Designing a minibinder for Mini-ribonuclease 3

The site on Mini-ribonuclease 3 from Bacillota poses a chemical problem: its helices and loops mix long, positively charged side chains with small nonpolar ones, so a binder must accommodate charge and hydrophobic surface side by side. Every structure and effect described here is computed, and none rests on a binding measurement.

Target sequence: MSELPSSLALAYLGDAVLEIYVRHRLVTAGPAPVRDLHRATAARVSAVAQAAVWDKLAPELTAEEAAVARRARNAHPAHAPRGARPEHHLSTALEAFLGYLYLRGEHERLATLLTGSGINFPKFFSQLRRRTNQPGIGR

Starting binder, 66 residues: SAREEAYRLALRASSRLVDAEERGDYEAARELNEAVLAYDEALERGEPEEAWRRLVERLREVLRRN

The predicted pose of the binder on its target:
């Protein structure tokens, strides 16, 4: 049985998961210079932004998911910059939770939670899940 | 269109948010973030034109204040 990665390793992975969702949204929203896209991404992955996402997301978690997030929140000092703001603890919790879902292959849940409605993300990640969900039946 | 204008304003608000965080103005950053999040949610839901017009007004106001 695989061990659950450390909270910091989950957050490391979840950082990339959040980033790909954000970049996908921005690229599909309309034309913009890449410099503007980089700044728009930075705004959305900032500690302030992640804390706000967490506040909306936390009531939606299962007990198991909440435990993963709490473990990550409690692990903060080893990874965080000195004097980290309260929002930084929440961003670690969010990222670890996202990394956890990603490792479990919960792509539709990721899309639903991150969009709130699933309108713009589910098709992309649902297609990935469909390909991996069919054991050996391709003719 | 109002959606396209909201997009341009959301990019500007995003950039302003980054600047606010860098200078430690977390109240401004939170206000800007609320408007940016509202834009993201409207984009994901595919709101009607009237909702986009209200969002344009909201984004303009937050940019004027911050």
């Amino acid at each position: 049985m695989s061990e659950l990665p450390s909270s910091l390793a989950l957050a490391y992975l979840g950082d990339a998961v959040l980033e790909i969702y954000v970049r996908h949204r921005l690229v599909t929203a309309g034309p913009a210079p890449v410099r503007d896209l980089h700044r728009a991404t930075a705004a959305r992955v900032s500690a302030v932004a992640q804390a706000a996402v967490w506040d909306k997301l936390a009531p939606e978690l299962t007990a198991e998911e909440a435990a993963v997030a709490r473990r990550a929140r409690n692990a903060h000092p080893a990874h965080a910059p000195r004097g980290a703001r309260p929002e930084h603890h929440l961003s670690t919790a969010l990222e670890a939770f996202l990394g956890y879902l990603y490792l479990r292959g919960e792509h539709e849940r990721l899309a639903t939670l991150l969009t709130g409605s699933g309108i713009n993300f589910p098709k992309f990640f649902s297609q990935l899940r469909r390909r991996t969900n069919q054991p050996g039946i391709g003719r | 269109s109002a959606r396209e204008e909201a997009y341009r304003l959301a990019l500007r608000a995003s950039s302003r948010l980054v600047d606010a965080e860098e200078r430690g103005d977390y109240e401004a950053a939170r206000e800007l973030n609320e408007a940016v999040l509202a834009y993201d949610e409207a984009l994901e839901r595919g709101e009607p034109e009237e909702a986009w017009r209200r969002l344009v007004e909201r984004l303009r106001e937050v940019l004027r204040r911050n």

All mutations are in the binder, which meets the target through its first two helices. Each mutant is built on and compared with the current lead, initially the starting design.

Problem. Binder Glu41 forms a salt bridge with target Lys56, Leu43 rests on target Ala29, and Arg45 grazes target Ser117. Determine whether binding rises after Glu41Pro, Leu43Phe and Arg45Lys.

Solution. No, predicted binding falls. Pro41 and Lys45 make no lasting contact, and Phe43 only brushes target Asn120. The binder shifts, losing Asp40's salt bridge and Ser14's hydrogen bond to target Arg44. Proline may distort helix 2, though no mutation is isolated.

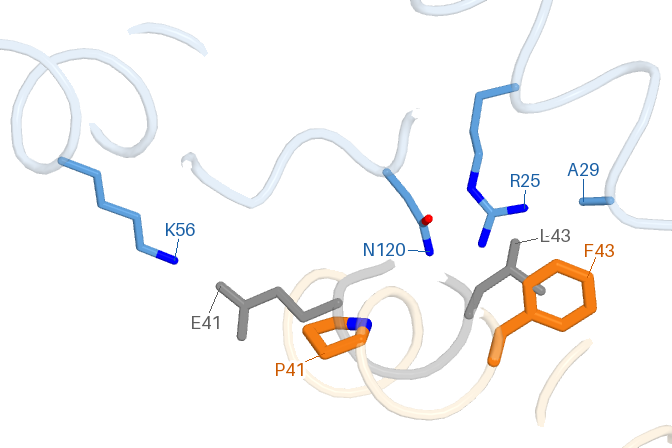
Leu43Phe and Glu41Pro near target Arg25, Ala29, Lys56 and Asn120, with old side chains gray, new ones orange and target residues blue. Throughout, dashed lines are the polar contacts of just the one model drawn; some don't hold up in repeat predictions, and the text doesn't count them.

Problem. Binder Val18 nestles against target Arg39, Ala42 and Ala43. Does Val18Leu damage the interface?

Solution. Yes, predicted binding suffers. No reliable bound arrangement emerges, suggesting that leucine is too long for this shallow patch.

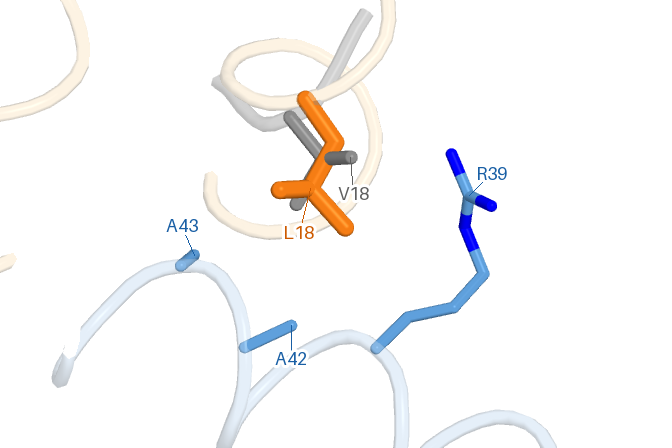
Val18Leu beside target Arg39, Ala42 and Ala43.

Problem. Binder Tyr7 covers target Ala29, Gly30 and Pro31, hydrogen bonding to the Gly30 backbone. Should we worry about Tyr7His with Leu43Phe and Arg45Gln, which also alter the residues beside target Ala29 and Ser117?

Solution. Yes, binding is predicted to worsen greatly. The mutant cannot be placed with confidence, so the cause remains unresolved.

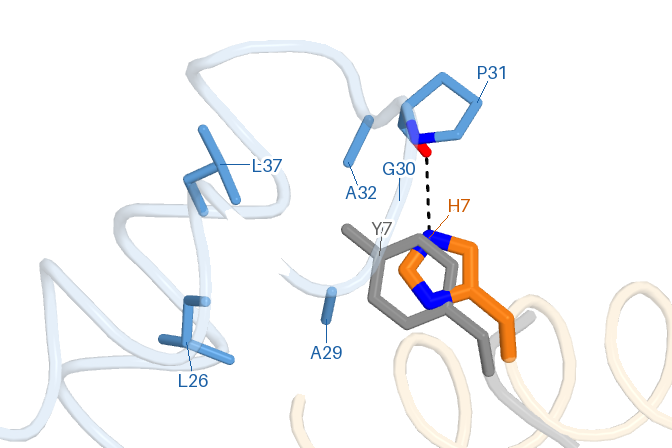
Tyr7His near target Ala29, Gly30 and Pro31.

Problem. Binder Arg3 skims target Ala29, which Leu43 also touches. If Arg3Met and Leu43Pro are the only differences, does binding remain the same?

Solution. Yes, predicted binding is about the same, and the lead is retained. Neither new residue holds a contact. The contacts do not explain why a proline within a helix is tolerated.

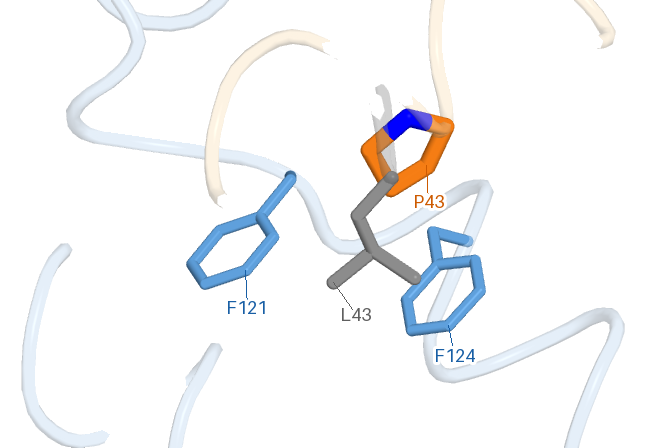
Leu43Pro with target Phe121 and Phe124, the old binder overlaid on the new pose.

Problem. Binder Glu21 hydrogen bonds to target Ser46 and the Val48 backbone. Asp40 pairs with target Arg25 and Arg44, and Glu44 with Arg25. Determine whether binding rises after Glu21Tyr, Asp40Gln and Glu44Gln.

Solution. No, predicted binding falls steeply, with no dependable placement. Stripping negative charge from a face that meets arginines is a plausible cause.

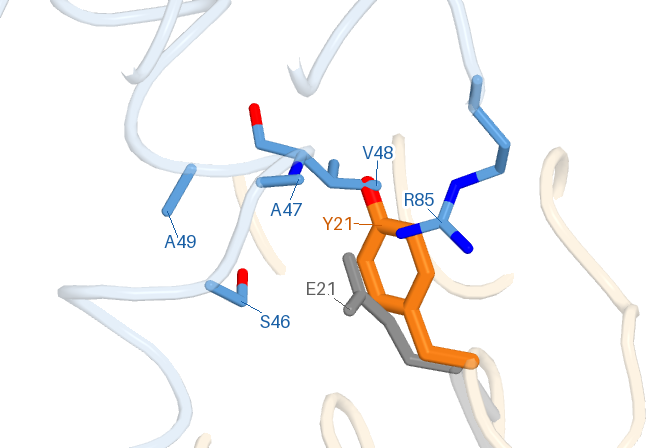
Glu21Tyr near target Ser46, Val48 and Arg85, overlaid on the earlier pose.

Problem. Binder Asp19 pairs with target Arg39, while Leu43 and Arg45 sit by target Ala29 and Ser117. Do Asp19Gly, Leu43Tyr and Arg45Tyr damage the interface?

Solution. Yes, modelled binding suffers. The binder docks differently, with Tyr43 against target Arg85 and hydrogen bonded to the Gly83 backbone. Gly19 and Tyr45 have no steady partner. Losing the salt bridge may help unseat helix 1.

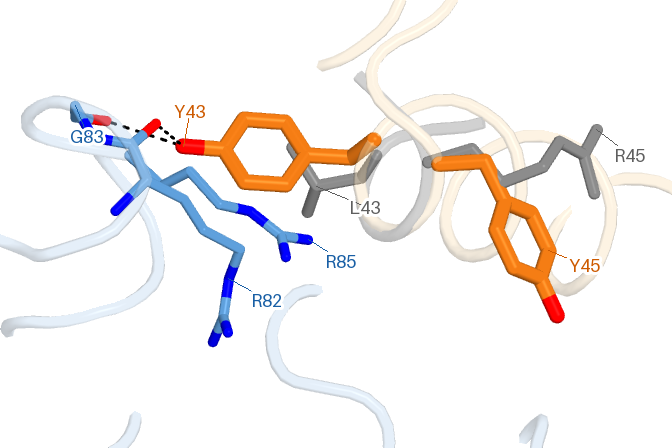
Leu43Tyr and Arg45Tyr with target Arg82, Gly83 and Arg85, the old binder overlaid on the new pose.

Problem. Binder Tyr7 lies over target Gly30 and Pro31, Ser14 hydrogen bonds to target Arg44, and Ser15 to target Arg39. Are Tyr7Val, Ser14Ile and Ser15Asp cause for concern?

Solution. Yes, predicted binding is far worse, and no credible complex results. Valine and isoleucine side chains cannot hydrogen bond, which may contribute.

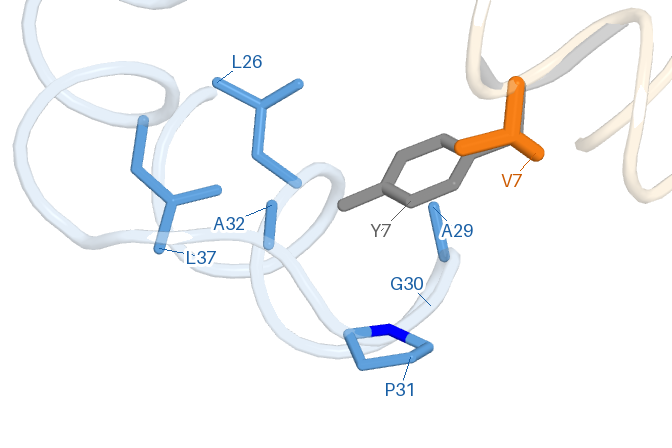
Tyr7Val near target Ala29, Gly30 and Pro31, overlaid on the earlier pose.

Problem. Binder Asn33 touches target Ala49, and Leu43 touches target Ala29. With only Asn33Val and Leu43Ala, does binding remain the same?

Solution. No, predicted binding increases, and this mutant becomes the current lead. Val33 meets target Val48 as well as Ala49, Leu37 gains target Val53, and Ala43 has no lasting contact. Valine probably suits this nonpolar patch better than an amide, although the mutations are not separated.

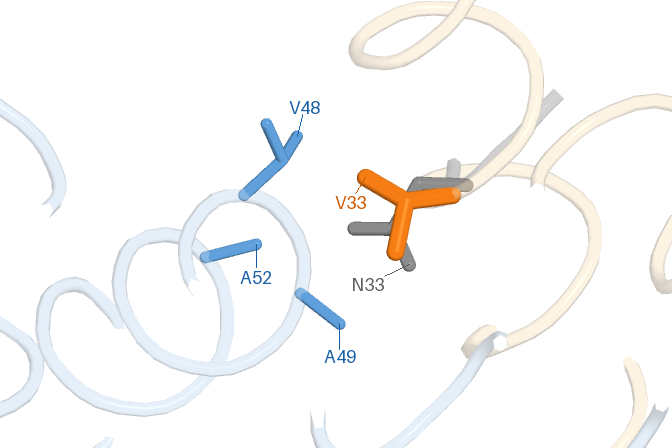
Asn33Val beside target Val48, Ala49 and Ala52.

Problem. In the current lead, Tyr7 hydrogen bonds to the backbone of target Gly30 and Pro31, Val36 leans on target Arg44, and Glu44 on target Arg25. Determine whether binding rises after Tyr7Gln, Val36Ile and Glu44Met.

Solution. Yes, predicted binding rises, and all three are carried forward. Gln7 touches target Gly30, Ile36 stays on Arg44, and Met44 spreads over target Arg25, Thr115 and Asn120. Methionine's flexible chain may offset the loss of binder Glu21's hydrogen bond to target Ser46, but the credit cannot be divided.

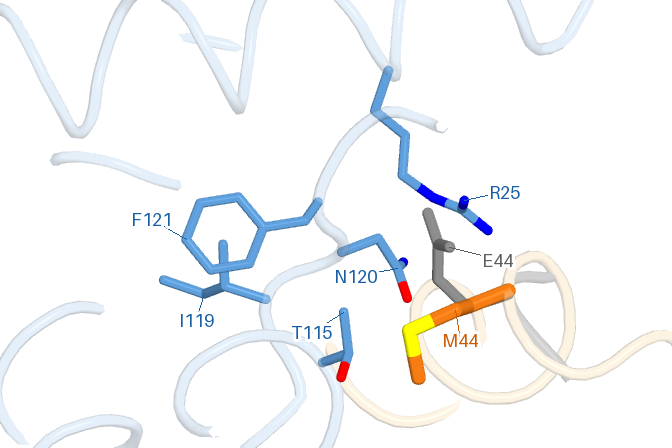
Glu44Met near target Arg25, Thr115 and Asn120.

Problem. Binder Gln7 lies against target Gly30. Does Gln7Lys damage the interface?

Solution. Yes, predicted binding suffers badly, and the placement becomes uncertain. A positive charge is probably unwelcome on this basic surface, where neutral tyrosine and glutamine both fit.

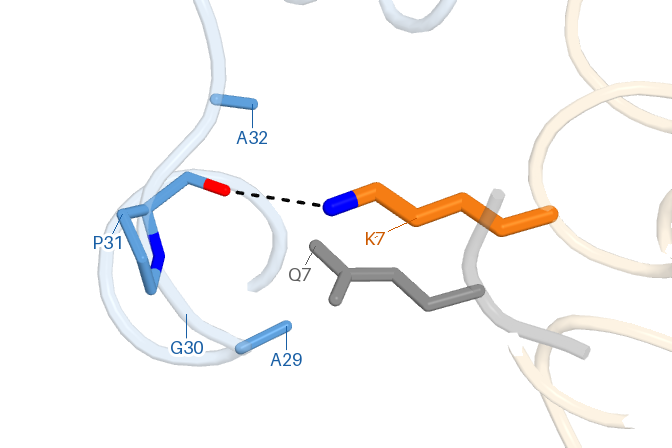
Gln7Lys beside target Ala29, Gly30, Pro31 and Ala32.

Problem. Binder Asp40 forms a salt bridge with target Arg44, and Glu41 with target Lys56. Should Asp40Asn with Glu41Asp worry us?

Solution. Yes, binding is predicted to worsen sharply, leaving no trustworthy pose. Asparagine removes a charge and aspartate shortens the reach, so either could break an ion pair.

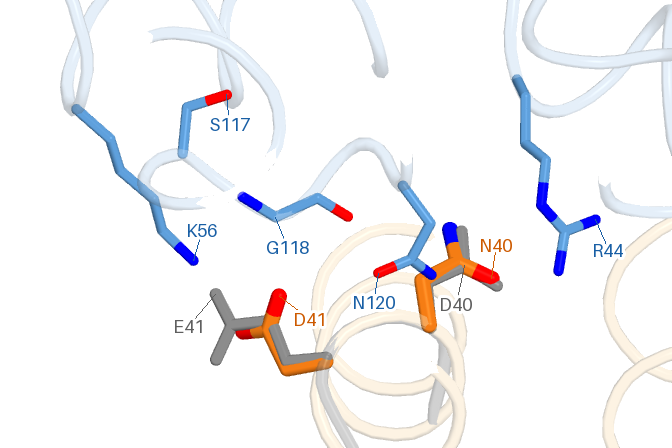
Asp40Asn and Glu41Asp near target Arg44 and Lys56, overlaid on the earlier pose.

Problem. Binder Val18 sits on target Arg39, Ala42 and Ala43, and Tyr26 on target Arg85. Do Val18Tyr and Tyr26Asp leave binding the same?

Solution. No, predicted binding decreases greatly. Asp26 gains a salt bridge to target Arg85, but Tyr18 keeps only Arg39. The binder shifts, and Ser15 loses its hydrogen bonds to target Arg39. As with leucine, excess bulk at position 18 is a likely contributor.

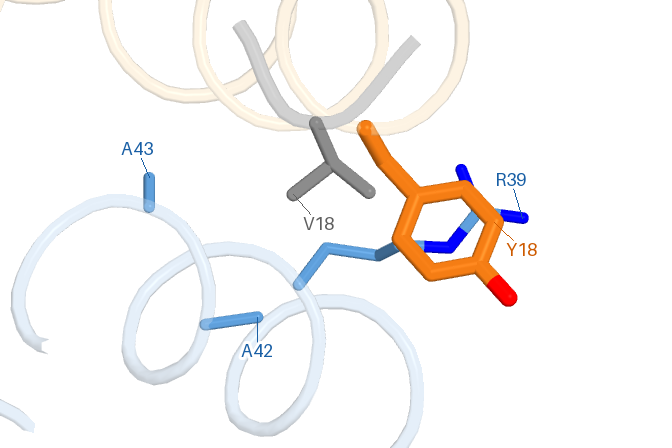
Val18Tyr beside target Arg39, Ala42 and Ala43.

Problem. Binder Tyr26 touches target Arg85, while Ala43 has no steady partner. Determine whether binding rises after Tyr26Lys and Ala43Lys.

Solution. No, predicted binding drops a long way, with no convincing complex. The lysines may be repelled by nearby target Arg85 and Arg25.

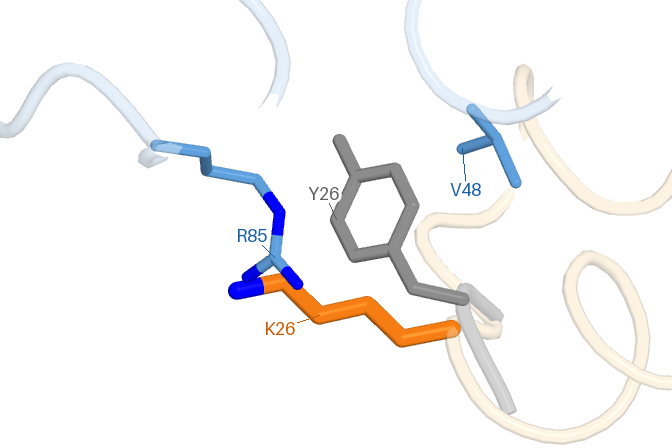
Tyr26Lys near target Val48 and Arg85, overlaid on the earlier pose.

Problem. Binder Ala43 makes no lasting contact with the target. Does Ala43Leu damage the interface?

Solution. No, predicted binding benefits, and this mutant becomes the current lead. The restored leucine reaches target Ala29, binder Leu11 gains target Asp36, and Glu21 recovers its hydrogen bond to target Ser46. Leucine probably fills space that alanine leaves open, which also suggests that Asn33Val drove the earlier paired gain.

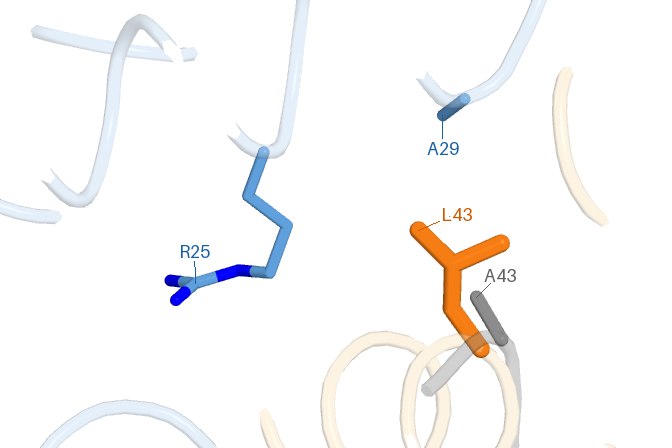
Ala43Leu beside target Arg25 and Ala29.

Problem. Binder Leu11 touches target Asp36, and Leu37 covers target Ala52 and Val53. Is there reason to worry about Leu11Tyr with Leu37Arg?

Solution. Yes, binding is predicted to worsen. Tyr11 adds target Ala32 and Ala40, but Arg37 moves beside target Lys56, whose salt bridge with binder Glu41 disappears. Gln7 also leaves target Gly30. Repulsion between like charges may outweigh the added packing.

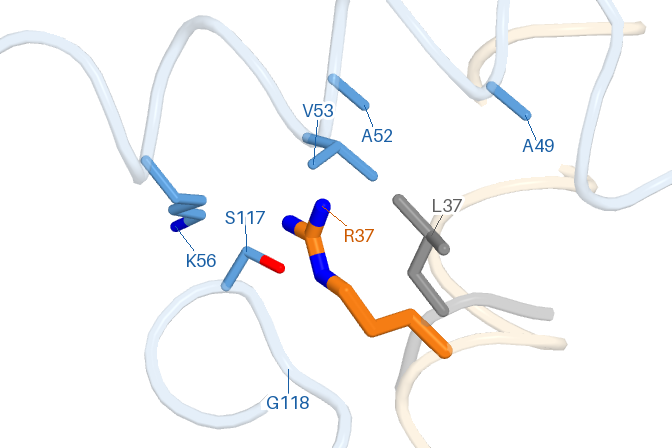
Leu37Arg near target Ala52, Val53 and Lys56.

Problem. Binder Glu21 hydrogen bonds to target Ser46, Arg30 pairs with target Glu87, and Asp40 with target Arg25 and Arg44. With Glu21Pro, Arg30Leu and Asp40Gln, does binding remain the same?

Solution. No, predicted binding decreases steeply, and no reliable pose is found. Each mutation removes a charged partner and proline may disrupt helix 1, so any could be responsible.

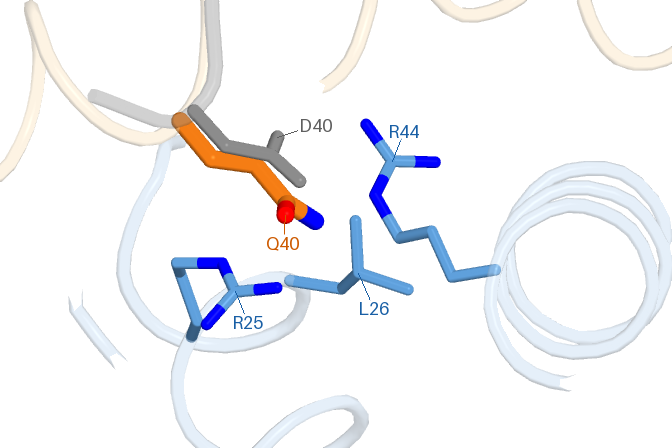
Asp40Gln near target Arg25 and Arg44, overlaid on the earlier pose.

Problem. Binder Tyr26 lies against target Arg85. Determine whether binding rises after Tyr26Phe.

Solution. No, predicted binding falls sharply. Phe26 still touches target Arg85 and adds Val48, so the contacts do not explain the loss. The missing hydroxyl may matter in some other way.

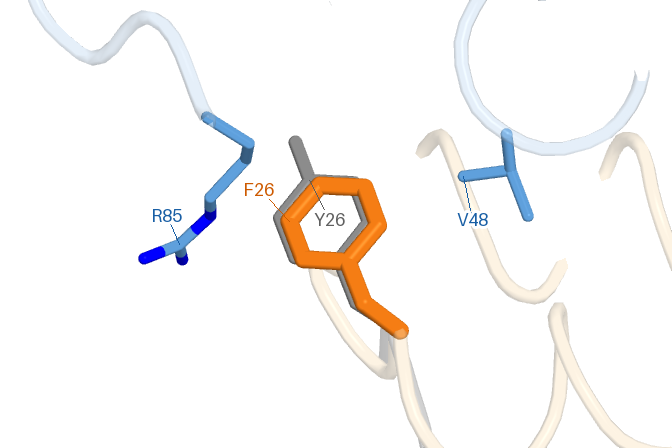
Tyr26Phe beside target Val48 and Arg85.

Problem. Binder Asp40 forms salt bridges with target Arg25 and Arg44. Does Asp40Lys damage the interface?

Solution. Yes, predicted binding suffers severely, with no confident placement. Reversing the charge probably turns attraction into repulsion, consistent with the decline of the mutants carrying a neutral residue here.

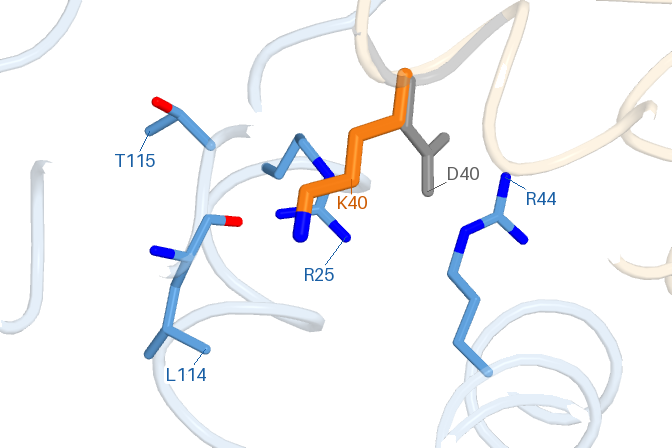
Asp40Lys near target Arg25 and Arg44, overlaid on the earlier pose.

Problem. Binder Arg45 has no steady contact with the target. Should Arg45Glu concern us?

Solution. Yes, predicted binding is much worse. Glu45 has no steady partner either, so the contacts offer no explanation. An effect on the binder's own helices is possible.

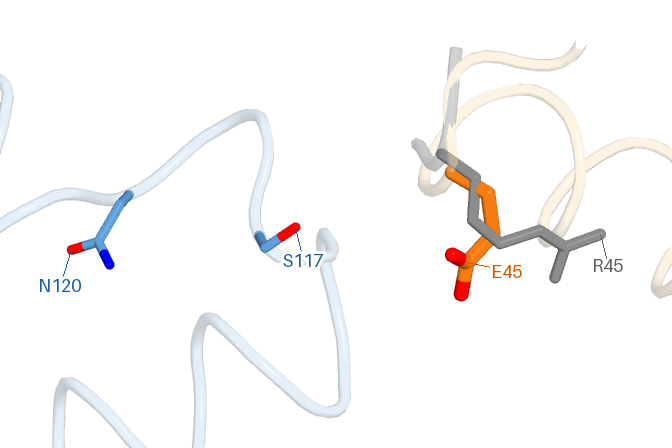
Arg45Glu near target Ser117 and Asn120.

The best design is the lead produced by Ala43Leu. It differs from the start by Tyr7Gln, Asn33Val, Val36Ile and Glu44Met, and is predicted to bind far better, with a confidently modelled interface.

Final sequence: SAREEAQRLALRASSRLVDAEERGDYEAARELVEAILAYDEALMRGEPEEAWRRLVERLREVLRRN

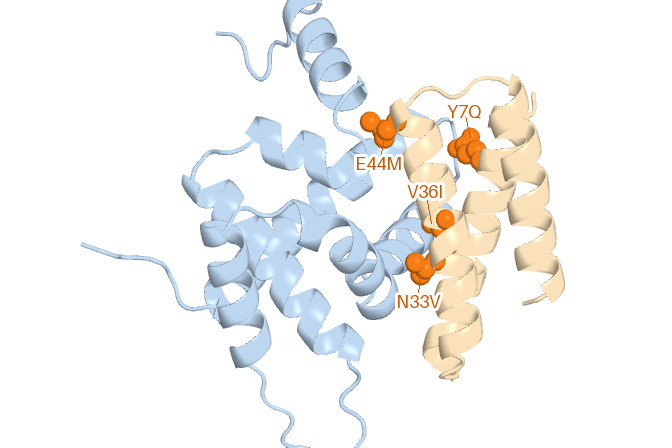
The final complex, with the target pale blue, the binder pale orange and side chains that differ from the start as orange spheres.

The predictions favor a binder that answers the target's positive charges with acids. Asp40, facing target Arg25 and Arg44, has the clearest support, while Asp19 pairs with target Arg39 and Glu41 with target Lys56. Binder Arg30 supplies the opposite charge for target Glu87. Hydrogen bonds come from neutral Gln7 at the target's Gly30 loop, from small Ser14 and Ser15 at target Arg44 and Arg39, and from Glu21 at target Ser46.

Between these polar anchors, the predictions favor nonpolar side chains of matched size: compact Val18 on target Ala42 and Ala43, Val33 on target Val48 and Ala49, Leu37 on target Ala52 and Val53, and Leu43 on target Ala29. Ile36 and Met44 lie along target arginines, though they are tested only as part of a group. The predictions argue against extra bulk at binder position 18, positive charge at 7 or 40 and probably at 37, and casual replacement of Tyr26 or Arg45, whose importance their contacts do not reveal.